# Fitting a minibinder to a Bacillus phage ABA sandwich protein

An exposed strand asks for backbone hydrogen bonds, the helices beside it offer hydrophobic side chains, and charges of both signs lie around them. This is the problem that a Bacillus phage ABA sandwich domain-containing protein poses to a 70-residue minibinder. All structures and binding changes here come from computation, not experiment.

Target: MITLKKETLERMNTLLAVKVMGFKWGRDETFKEEGWIQGEKKNEYTFVRSFKPSTNLEHAWMIANQLTKDNGLIQDGKLVRELDSFDLNFECGIWESEFSITSSKGYWKVEAKTPELAISLSALVFAGVGITEFQKEMKEE

Starting binder: SRRPRDADTFSVVIIPLDGDPADPIRIEMGPYDPDDPAAVTEATRRRAEEHAAFFRRLGLDPYVRNNPAQ

Co-folded model of the target and the binder:
């Protein structure tokens, strides 16, 4: 199994929660517990106690489901990065994941030993987290 | 859904602590298509370096590898 530092995995998971899923950490009044909350409407929100997509395939699949359902990345109610396609492949012992941006501005294919890590890293790259060029593009809209 | 490869690509490579060096975590950056074709290789390299710097800030130890055009 691939061994990354626990702190690094936790940083990745937090960035995915905040920057990709739009989660906010808070206390859910229904469950009386702290966790990740998505949505402002009382009857249309999501609460998850834990979000660890880098090591949990079910959580990683939540990312893929949301990005494909939304046709890309939504921030402040706006589609800020349009998804062209999502590819997940397994070949010769390696998982490959790519969230492609609409248009031909290049590609970012992630290869990793687990599907959850491949999905998580490719989603971070798709969202442009920490990349000045991508952040500038999103701010302009 | 592979794009044409008439220009260099670049990989950001992270070798796990207990992993096989021949089996790293790898992010391949395909050709960035700017308006100036002569600048494609440098633009793609710069993009790979920005991603490597970001992953380094996360606590990873990446390096950037050139994959020459075929």
């Amino acid at each position: 199994m691939i061994t990354l530092k626990k702190e690094t995995l936790e940083r990745m998971n937090t960035l995915l929660a905040v920057k990709v899923m739009g989660f906010k950490w808070g206390r859910d009044e229904t469950f009386k517990e702290e966790g990740w909350i998505q949505g402002e409407k009382k009857n249309e929100y999501t609460f998850v106690r834990s979000f660890k997509p880098s090591t949990n395939l079910e959580h990683a699949w939540m990312i893929a489901n949301q990005l494909t359902k939304d046709n890309g990345l939504i921030q402040d109610g706006k589609l800020v990065r349009e998804l062209d396609s999502f590819d997940l492949n397994f070949e010769c012992g390696i998982w490959e994941s790519e969230f492609s941006i609409t248009s031909s501005k290049g590609y970012w294919k992630v290869e990793a030993k687990t599907p959850e890590l491949a999905i998580s890293l490719s989603a971070l790259v798709f969202a442009g987290v920490g990349i000045t060029e991508f952040q500038k593009e999103m701010k302009e809209e | 859904s592979r794009r044409p490869r008439d220009a260099d690509t670049f990989s950001v490579v992270i070798i796990p602590l207990d992993g096989d060096p021949a089996d790293p975590i790898r992010i391949e950056m395909g050709p960035y298509d700017p308006d100036d074709p002569a600048a494609v290789t440098e633009a793609t390299r710069r993009r790979a370096e920005e991603h490597a710097a970001f992953f380094r800030r996360l606590g990873l130890d990446p390096y950037v590898r050139n994959n020459p055009a075929q």

Every swap is in the binder. Each mutant is compared with the parent, the best design so far, which is replaced only where stated.

## Mutant 1

Q: Gly30 makes a backbone hydrogen bond with target Tyr107, and loop residue Tyr32 grazes target Lys105 and Glu133. What does Gly30Ile/Tyr32Ile do?

A: Predicted binding is greatly reduced, and no reliable complex emerges. A branched side chain at 30 may disturb strand pairing, though neither swap is tested alone.

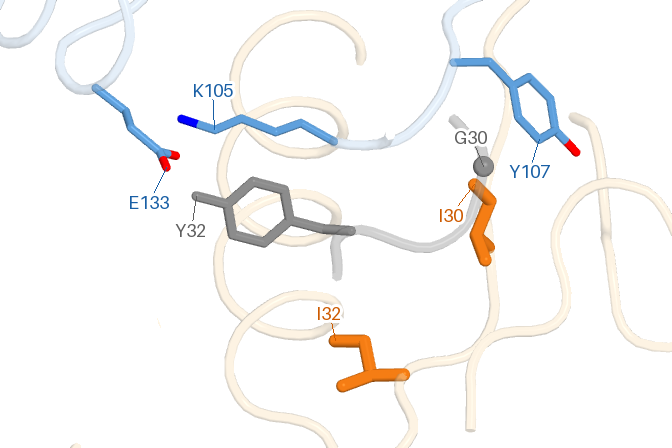
Gly30Ile/Tyr32Ile, with old side chains gray, new ones orange, and target Lys105, Tyr107 and Glu133 blue. Only one of the repeated predictions is pictured each time, with dashes for its possible hydrogen bonds; only those that persist from model to model count as bonds in the text.

## Mutant 2

Q: Loop residue Arg3 has no lasting partner, while helical Phe54 rests on target Leu15, Val129 and Gly130. How does Arg3Phe/Phe54Asp fare?

A: It is a far poorer predicted binder, with no dependable placement. Burying a carboxylate against a hydrophobic patch is the likelier cost.

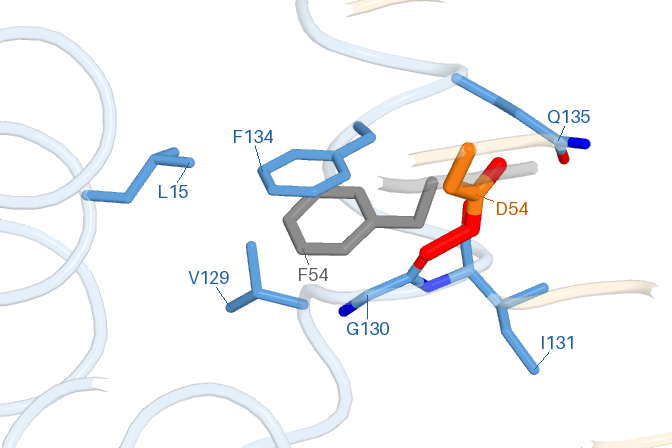
Phe54Asp beside target Leu15, Val129 and Gly130.

## Mutant 3

Q: In the binder's loops, Pro31 brushes target Lys105 through Tyr107, and Gly59 brushes target Lys5, Thr8 and Arg11. What follows from Pro31Glu/Gly59Thr?

A: The pair is expected to reduce affinity sharply, leaving the pose uncertain. Such faint contacts do not explain this; altered loop geometry might.

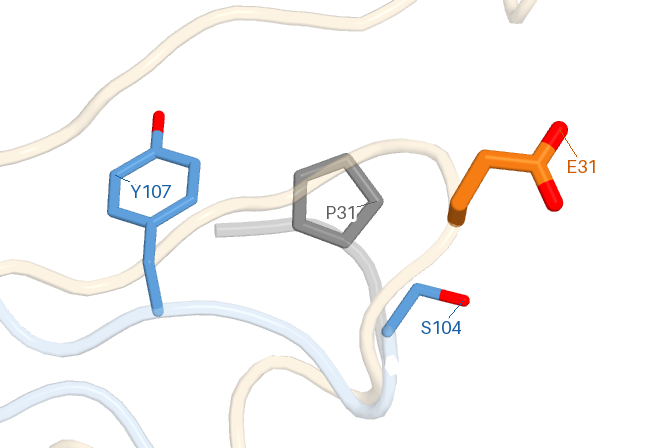
Pro31Glu near target Ser104 and Tyr107.

## Mutant 4

Q: On the binder's helix, Arg47 lies against target Trp108 and salt-bridges to Glu133, while Arg57 hydrogen-bonds to target Arg11 and Gly130. What about Arg47Val/Arg57Glu?

A: Predicted binding is much reduced, and the interface is unresolved. Valine suits helices poorly, and glutamate cannot donate a side-chain hydrogen bond to target Gly130, so either could contribute.

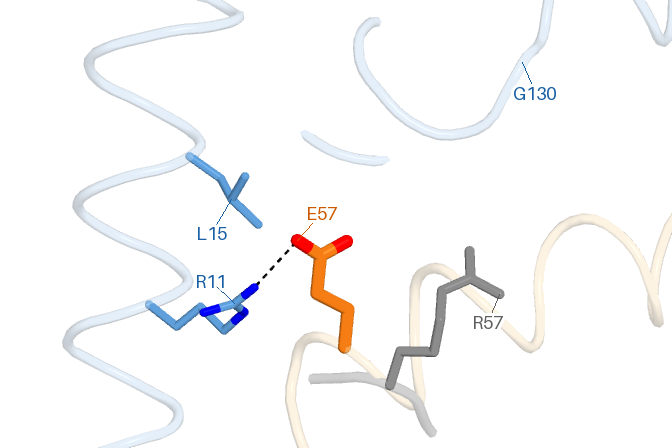
Arg57Glu with target Arg11, Leu15 and Gly130.

## Mutant 5

Q: Loop residue Asp18 hydrogen-bonds to target Thr3, and Phe54 covers the patch around target Leu15. What does Asp18Pro/Phe54Ile change?

A: The mutant is a much poorer predicted binder and cannot be placed reliably. Proline lacks aspartate's polar group, and isoleucine may not span the surface the ring covers.

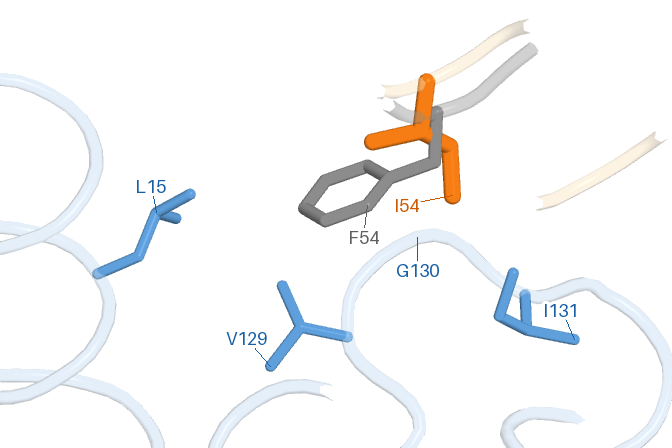
Phe54Ile beside target Leu15, Val129 and Ile131.

## Mutant 6

Q: Loop residue Leu17 grazes target Thr3, and helical Glu50 sits near the similarly charged target Glu133. How does Leu17Lys/Glu50Arg compare?

A: Predicted binding is reduced. Arg50 meets target Ile131 and Asp23 reaches target Ile2, but Lys17 lands near target Lys5. That new repulsion may outweigh any relief at 50.

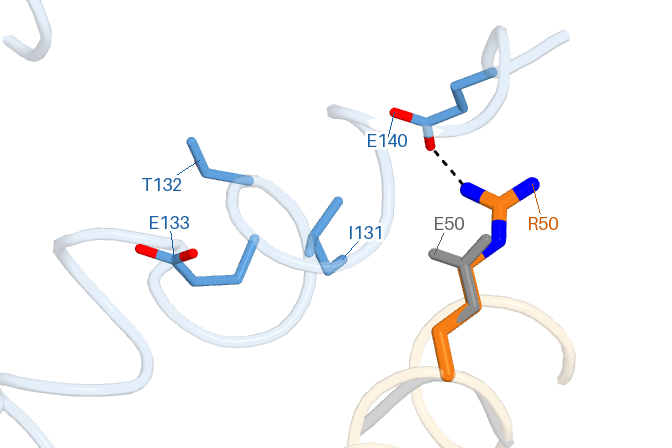
Glu50Arg near target Ile131, Thr132 and Glu133.

## Mutant 7

Q: Arg3 lacks a steady contact. Helical Leu58 leans on target Arg11, and its backbone hydrogen-bonds to target Thr8 and Arg11. What comes of Arg3Leu/Leu58Tyr?

A: It is expected to reduce affinity greatly, and no trustworthy pose results. Tyrosine may be too bulky against the target helix, although Leu3 could share responsibility.

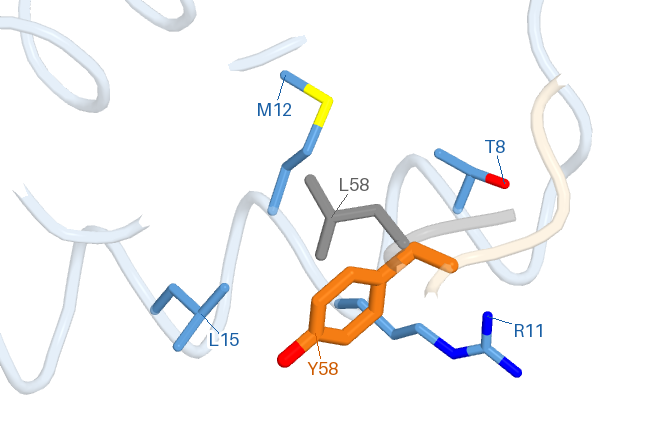
Leu58Tyr among target Thr8, Arg11, Met12 and Leu15.

## Mutant 8

Q: Helical Phe55 contacts target Leu121, and Gly59 skims target Lys5, Thr8 and Arg11. What is the effect of Phe55Tyr/Gly59Gln?

A: Predicted binding is strongly reduced, with no settled arrangement. A buried hydroxyl at 55 or a strained turn at 59 could account for it.

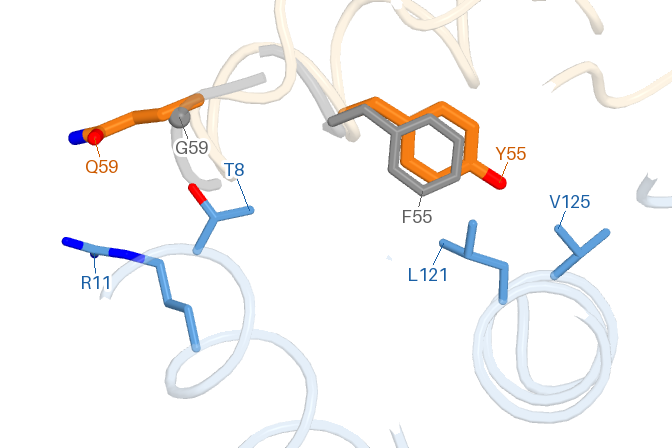
Phe55Tyr/Gly59Gln with target Thr8, Arg11, Leu121 and Val125.

## Mutant 9

Q: In the loops, Asp23 salt-bridges to target Lys113, and Leu60 sits against target Leu4 and Thr8. How does Asp23Val/Leu60Asn do?

A: It is a far poorer predicted binder whose contacts cannot be assigned. Losing the charge pair or putting an amide beside target Leu4 may be responsible.

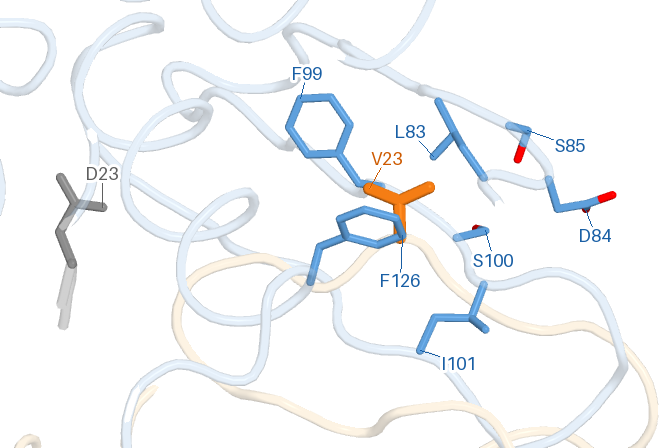
Asp23Val with target Leu83, Asp84, Phe99 and Ile101.

## Mutant 10

Q: Arg3 has no regular partner, whereas Arg47 engages target Trp108 and Glu133. What happens with Arg3His/Arg47Ile?

A: Predicted binding is greatly reduced, without a credible complex. Like valine in mutant 4, isoleucine is nonpolar and beta-branched, which may suit this helical position badly.

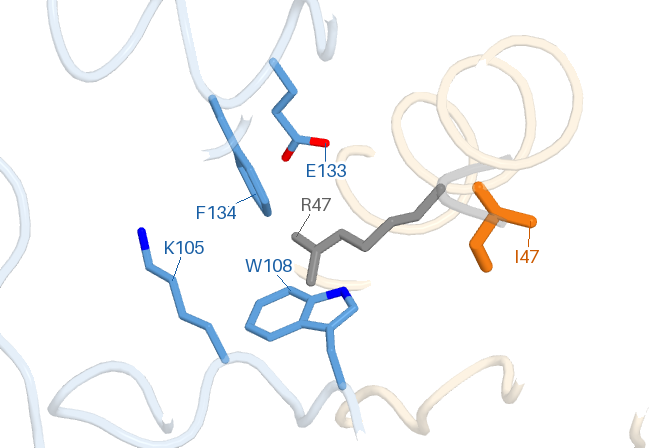
Arg47Ile near target Trp108, Glu133 and Phe134.

## Mutant 11

Q: Arg3 remains unengaged, and Pro31 lightly touches target Lys105 through Tyr107. What happens with Arg3His/Pro31Gly?

A: Predicted binding is greatly improved, and this becomes the parent. His3 hydrogen-bonds to target Glu98 and rests on target Tyr107. Binder Arg2 gains salt bridges to target Asp87 and Glu98 and a hydrogen bond to target Ser85. Gly31 makes only glancing contact, so it may help by letting its loop relax. Neither swap is isolated, but mutant 10 shows that His3 does not guarantee a gain.

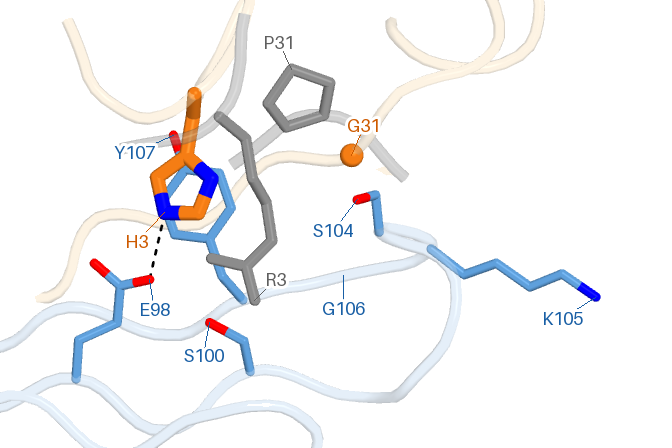
Arg3His/Pro31Gly with target Glu98, Ser104 and Tyr107.

## Mutant 12

Q: Loop residue Pro24 grazes target Glu111, and Leu60 now rests on target Thr8. Where does Pro24Ile/Leu60Val rank?

A: It is a better predicted binder, and both swaps carry forward. Neither new side chain makes much contact, but Leu17 gains a backbone hydrogen bond to target Thr3 and contact with target Leu4, while Ile25 reaches target Leu121. Binder Asp18 and Asp23 lose some packing. The benefit is probably indirect, through resettled neighbours.

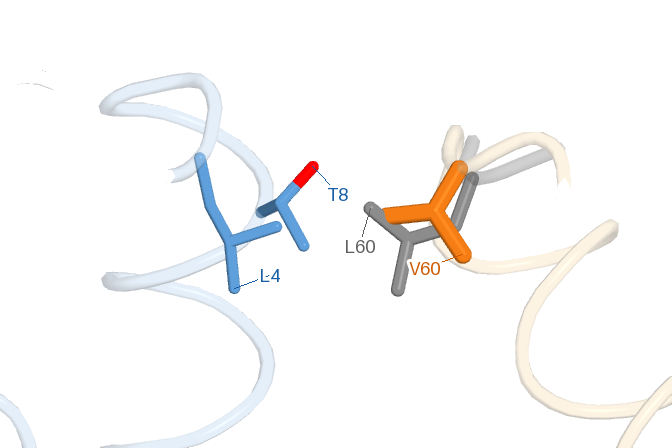
Leu60Val beside target Leu4 and Thr8.

## Mutant 13

Q: Gly31 skims target Ser104 through Tyr107. Glu50 now lies against target Ile131 and Thr132, hydrogen-bonding to the latter's backbone. What does Gly31Ser/Glu50Leu do?

A: It is expected to reduce affinity steeply, and the pose becomes unreliable. Serine may restrict the loop, and leucine cannot keep glutamate's hydrogen bond; their shares are unknown.

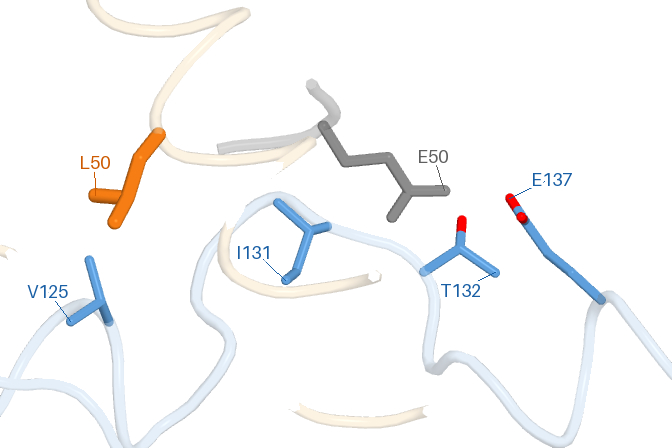
Glu50Leu near target Val125, Ile131 and Thr132.

## Mutant 14

Q: Leu58 touches target Arg11 and bonds through its backbone to target Thr8, while Val60 brushes target Leu4 and Thr8. How does Leu58Met/Val60Phe fare?

A: Predicted binding is much reduced. Met58 spreads across target Arg11, Met12, Leu15 and Leu124, and Phe60 meets target Thr8. However, binder Arg2 and His3 lose contacts with target Glu98, and Glu28 approaches the negative charge of target Glu111. Extra bulk at one end may shift the binder at the other.

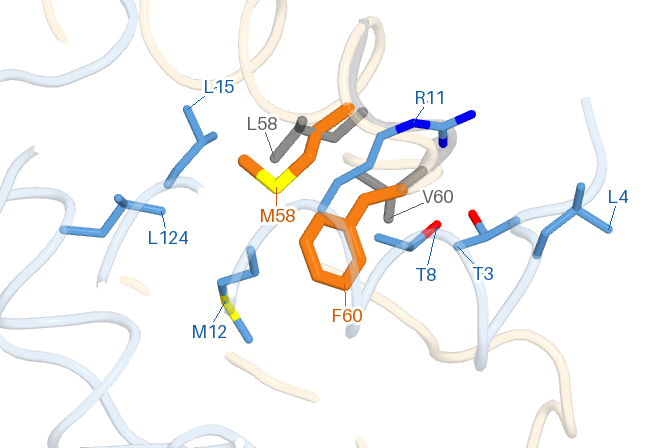
Leu58Met/Val60Phe among target Thr8, Arg11, Met12 and Leu124.

## Mutant 15

Q: Arg47 now only leans on target Trp108, and Val60 grazes target Leu4 and Thr8. What follows from Arg47Glu/Val60Ala?

A: The pair is expected to enhance affinity and joins the parent. Glu47 hydrogen-bonds to target Trp108 and contacts target Ile131, while Ala60 stays peripheral. His3 gains a hydrogen bond to target Ser104, and Asp18 one to target Ile2, although binder Arg26, Glu28 and Glu50 each lose a polar contact. A carboxylate plausibly suits the tryptophan's ring NH, but the smaller residue at 60 may also help.

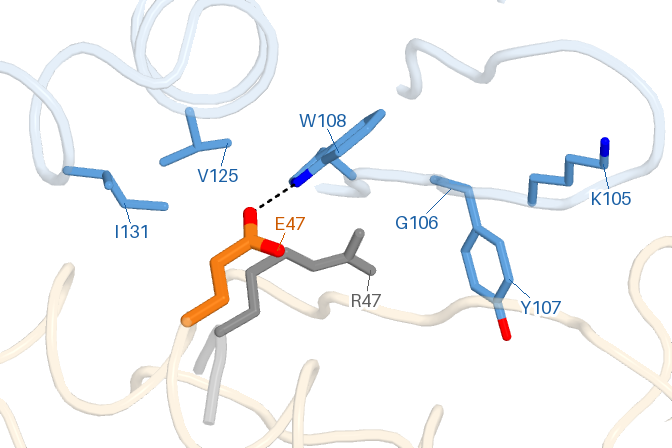
Arg47Glu with target Trp108, Val125 and Ile131.

## Mutant 16

Q: His3 engages target Glu98, Ser104 and Tyr107, and Asp23 now rests on target Met1 and Thr3. What about His3Pro/Asp23Tyr?

A: It is a poorer predicted binder. Tyr23 adds contact with target Lys113, but Pro3 merely brushes target Ser104, from which binder Tyr32 also detaches. Losing histidine's hydrogen bonds probably outweighs the added packing.

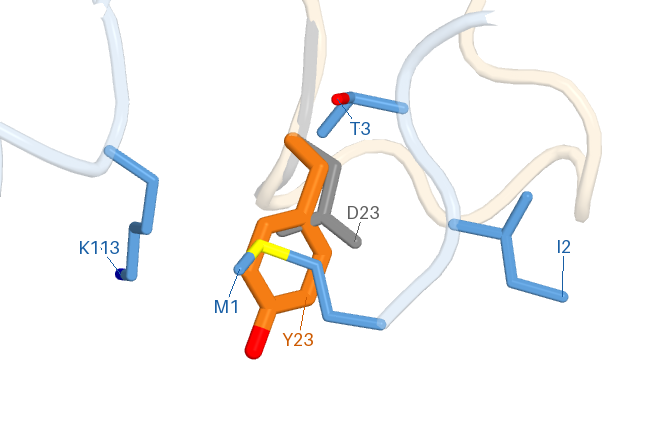
Asp23Tyr near target Met1, Thr3 and Lys113.

## The overall best

Mutant 15 is a far better predicted binder than the start, with a confidently modelled interface. It carries Arg3His/Pro24Ile/Pro31Gly/Arg47Glu/Leu60Ala.

Final binder: SRHPRDADTFSVVIIPLDGDPADIIRIEMGGYDPDDPAAVTEATRREAEEHAAFFRRLGADPYVRNNPAQ

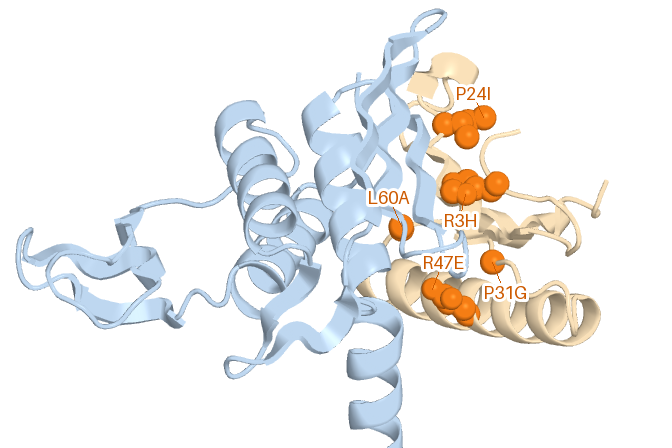
The final complex, with the target pale blue, the binder pale orange, and side chains that differ from the start as orange spheres.

## What this target wants

The predictions favor a binder strand whose backbone at 26, 28 and 30 pairs with target Glu111, Lys109 and Tyr107. Hydrophobic binder residues Leu17, Ile25, Ile27, Met29, Phe54, Phe55 and Leu58, together with His51, cover the adjoining surface.

At the edges, they favor matched polar groups: Arg2 for target Asp87 and Glu98, His3 for target Glu98 and Ser104, and Glu47 for target Trp108. The best designs also have glycine at 31 and a small nonpolar residue at 60.

Because swaps come in pairs, the cautions are inferences. The predictions argue against beta-branched residues at 30 or 47, charge at 54, a hydroxyl at 55, lysine at 17, replacing Glu50 or Gly59, and longer or bulkier side chains at 58 and 60, even when these add local contacts.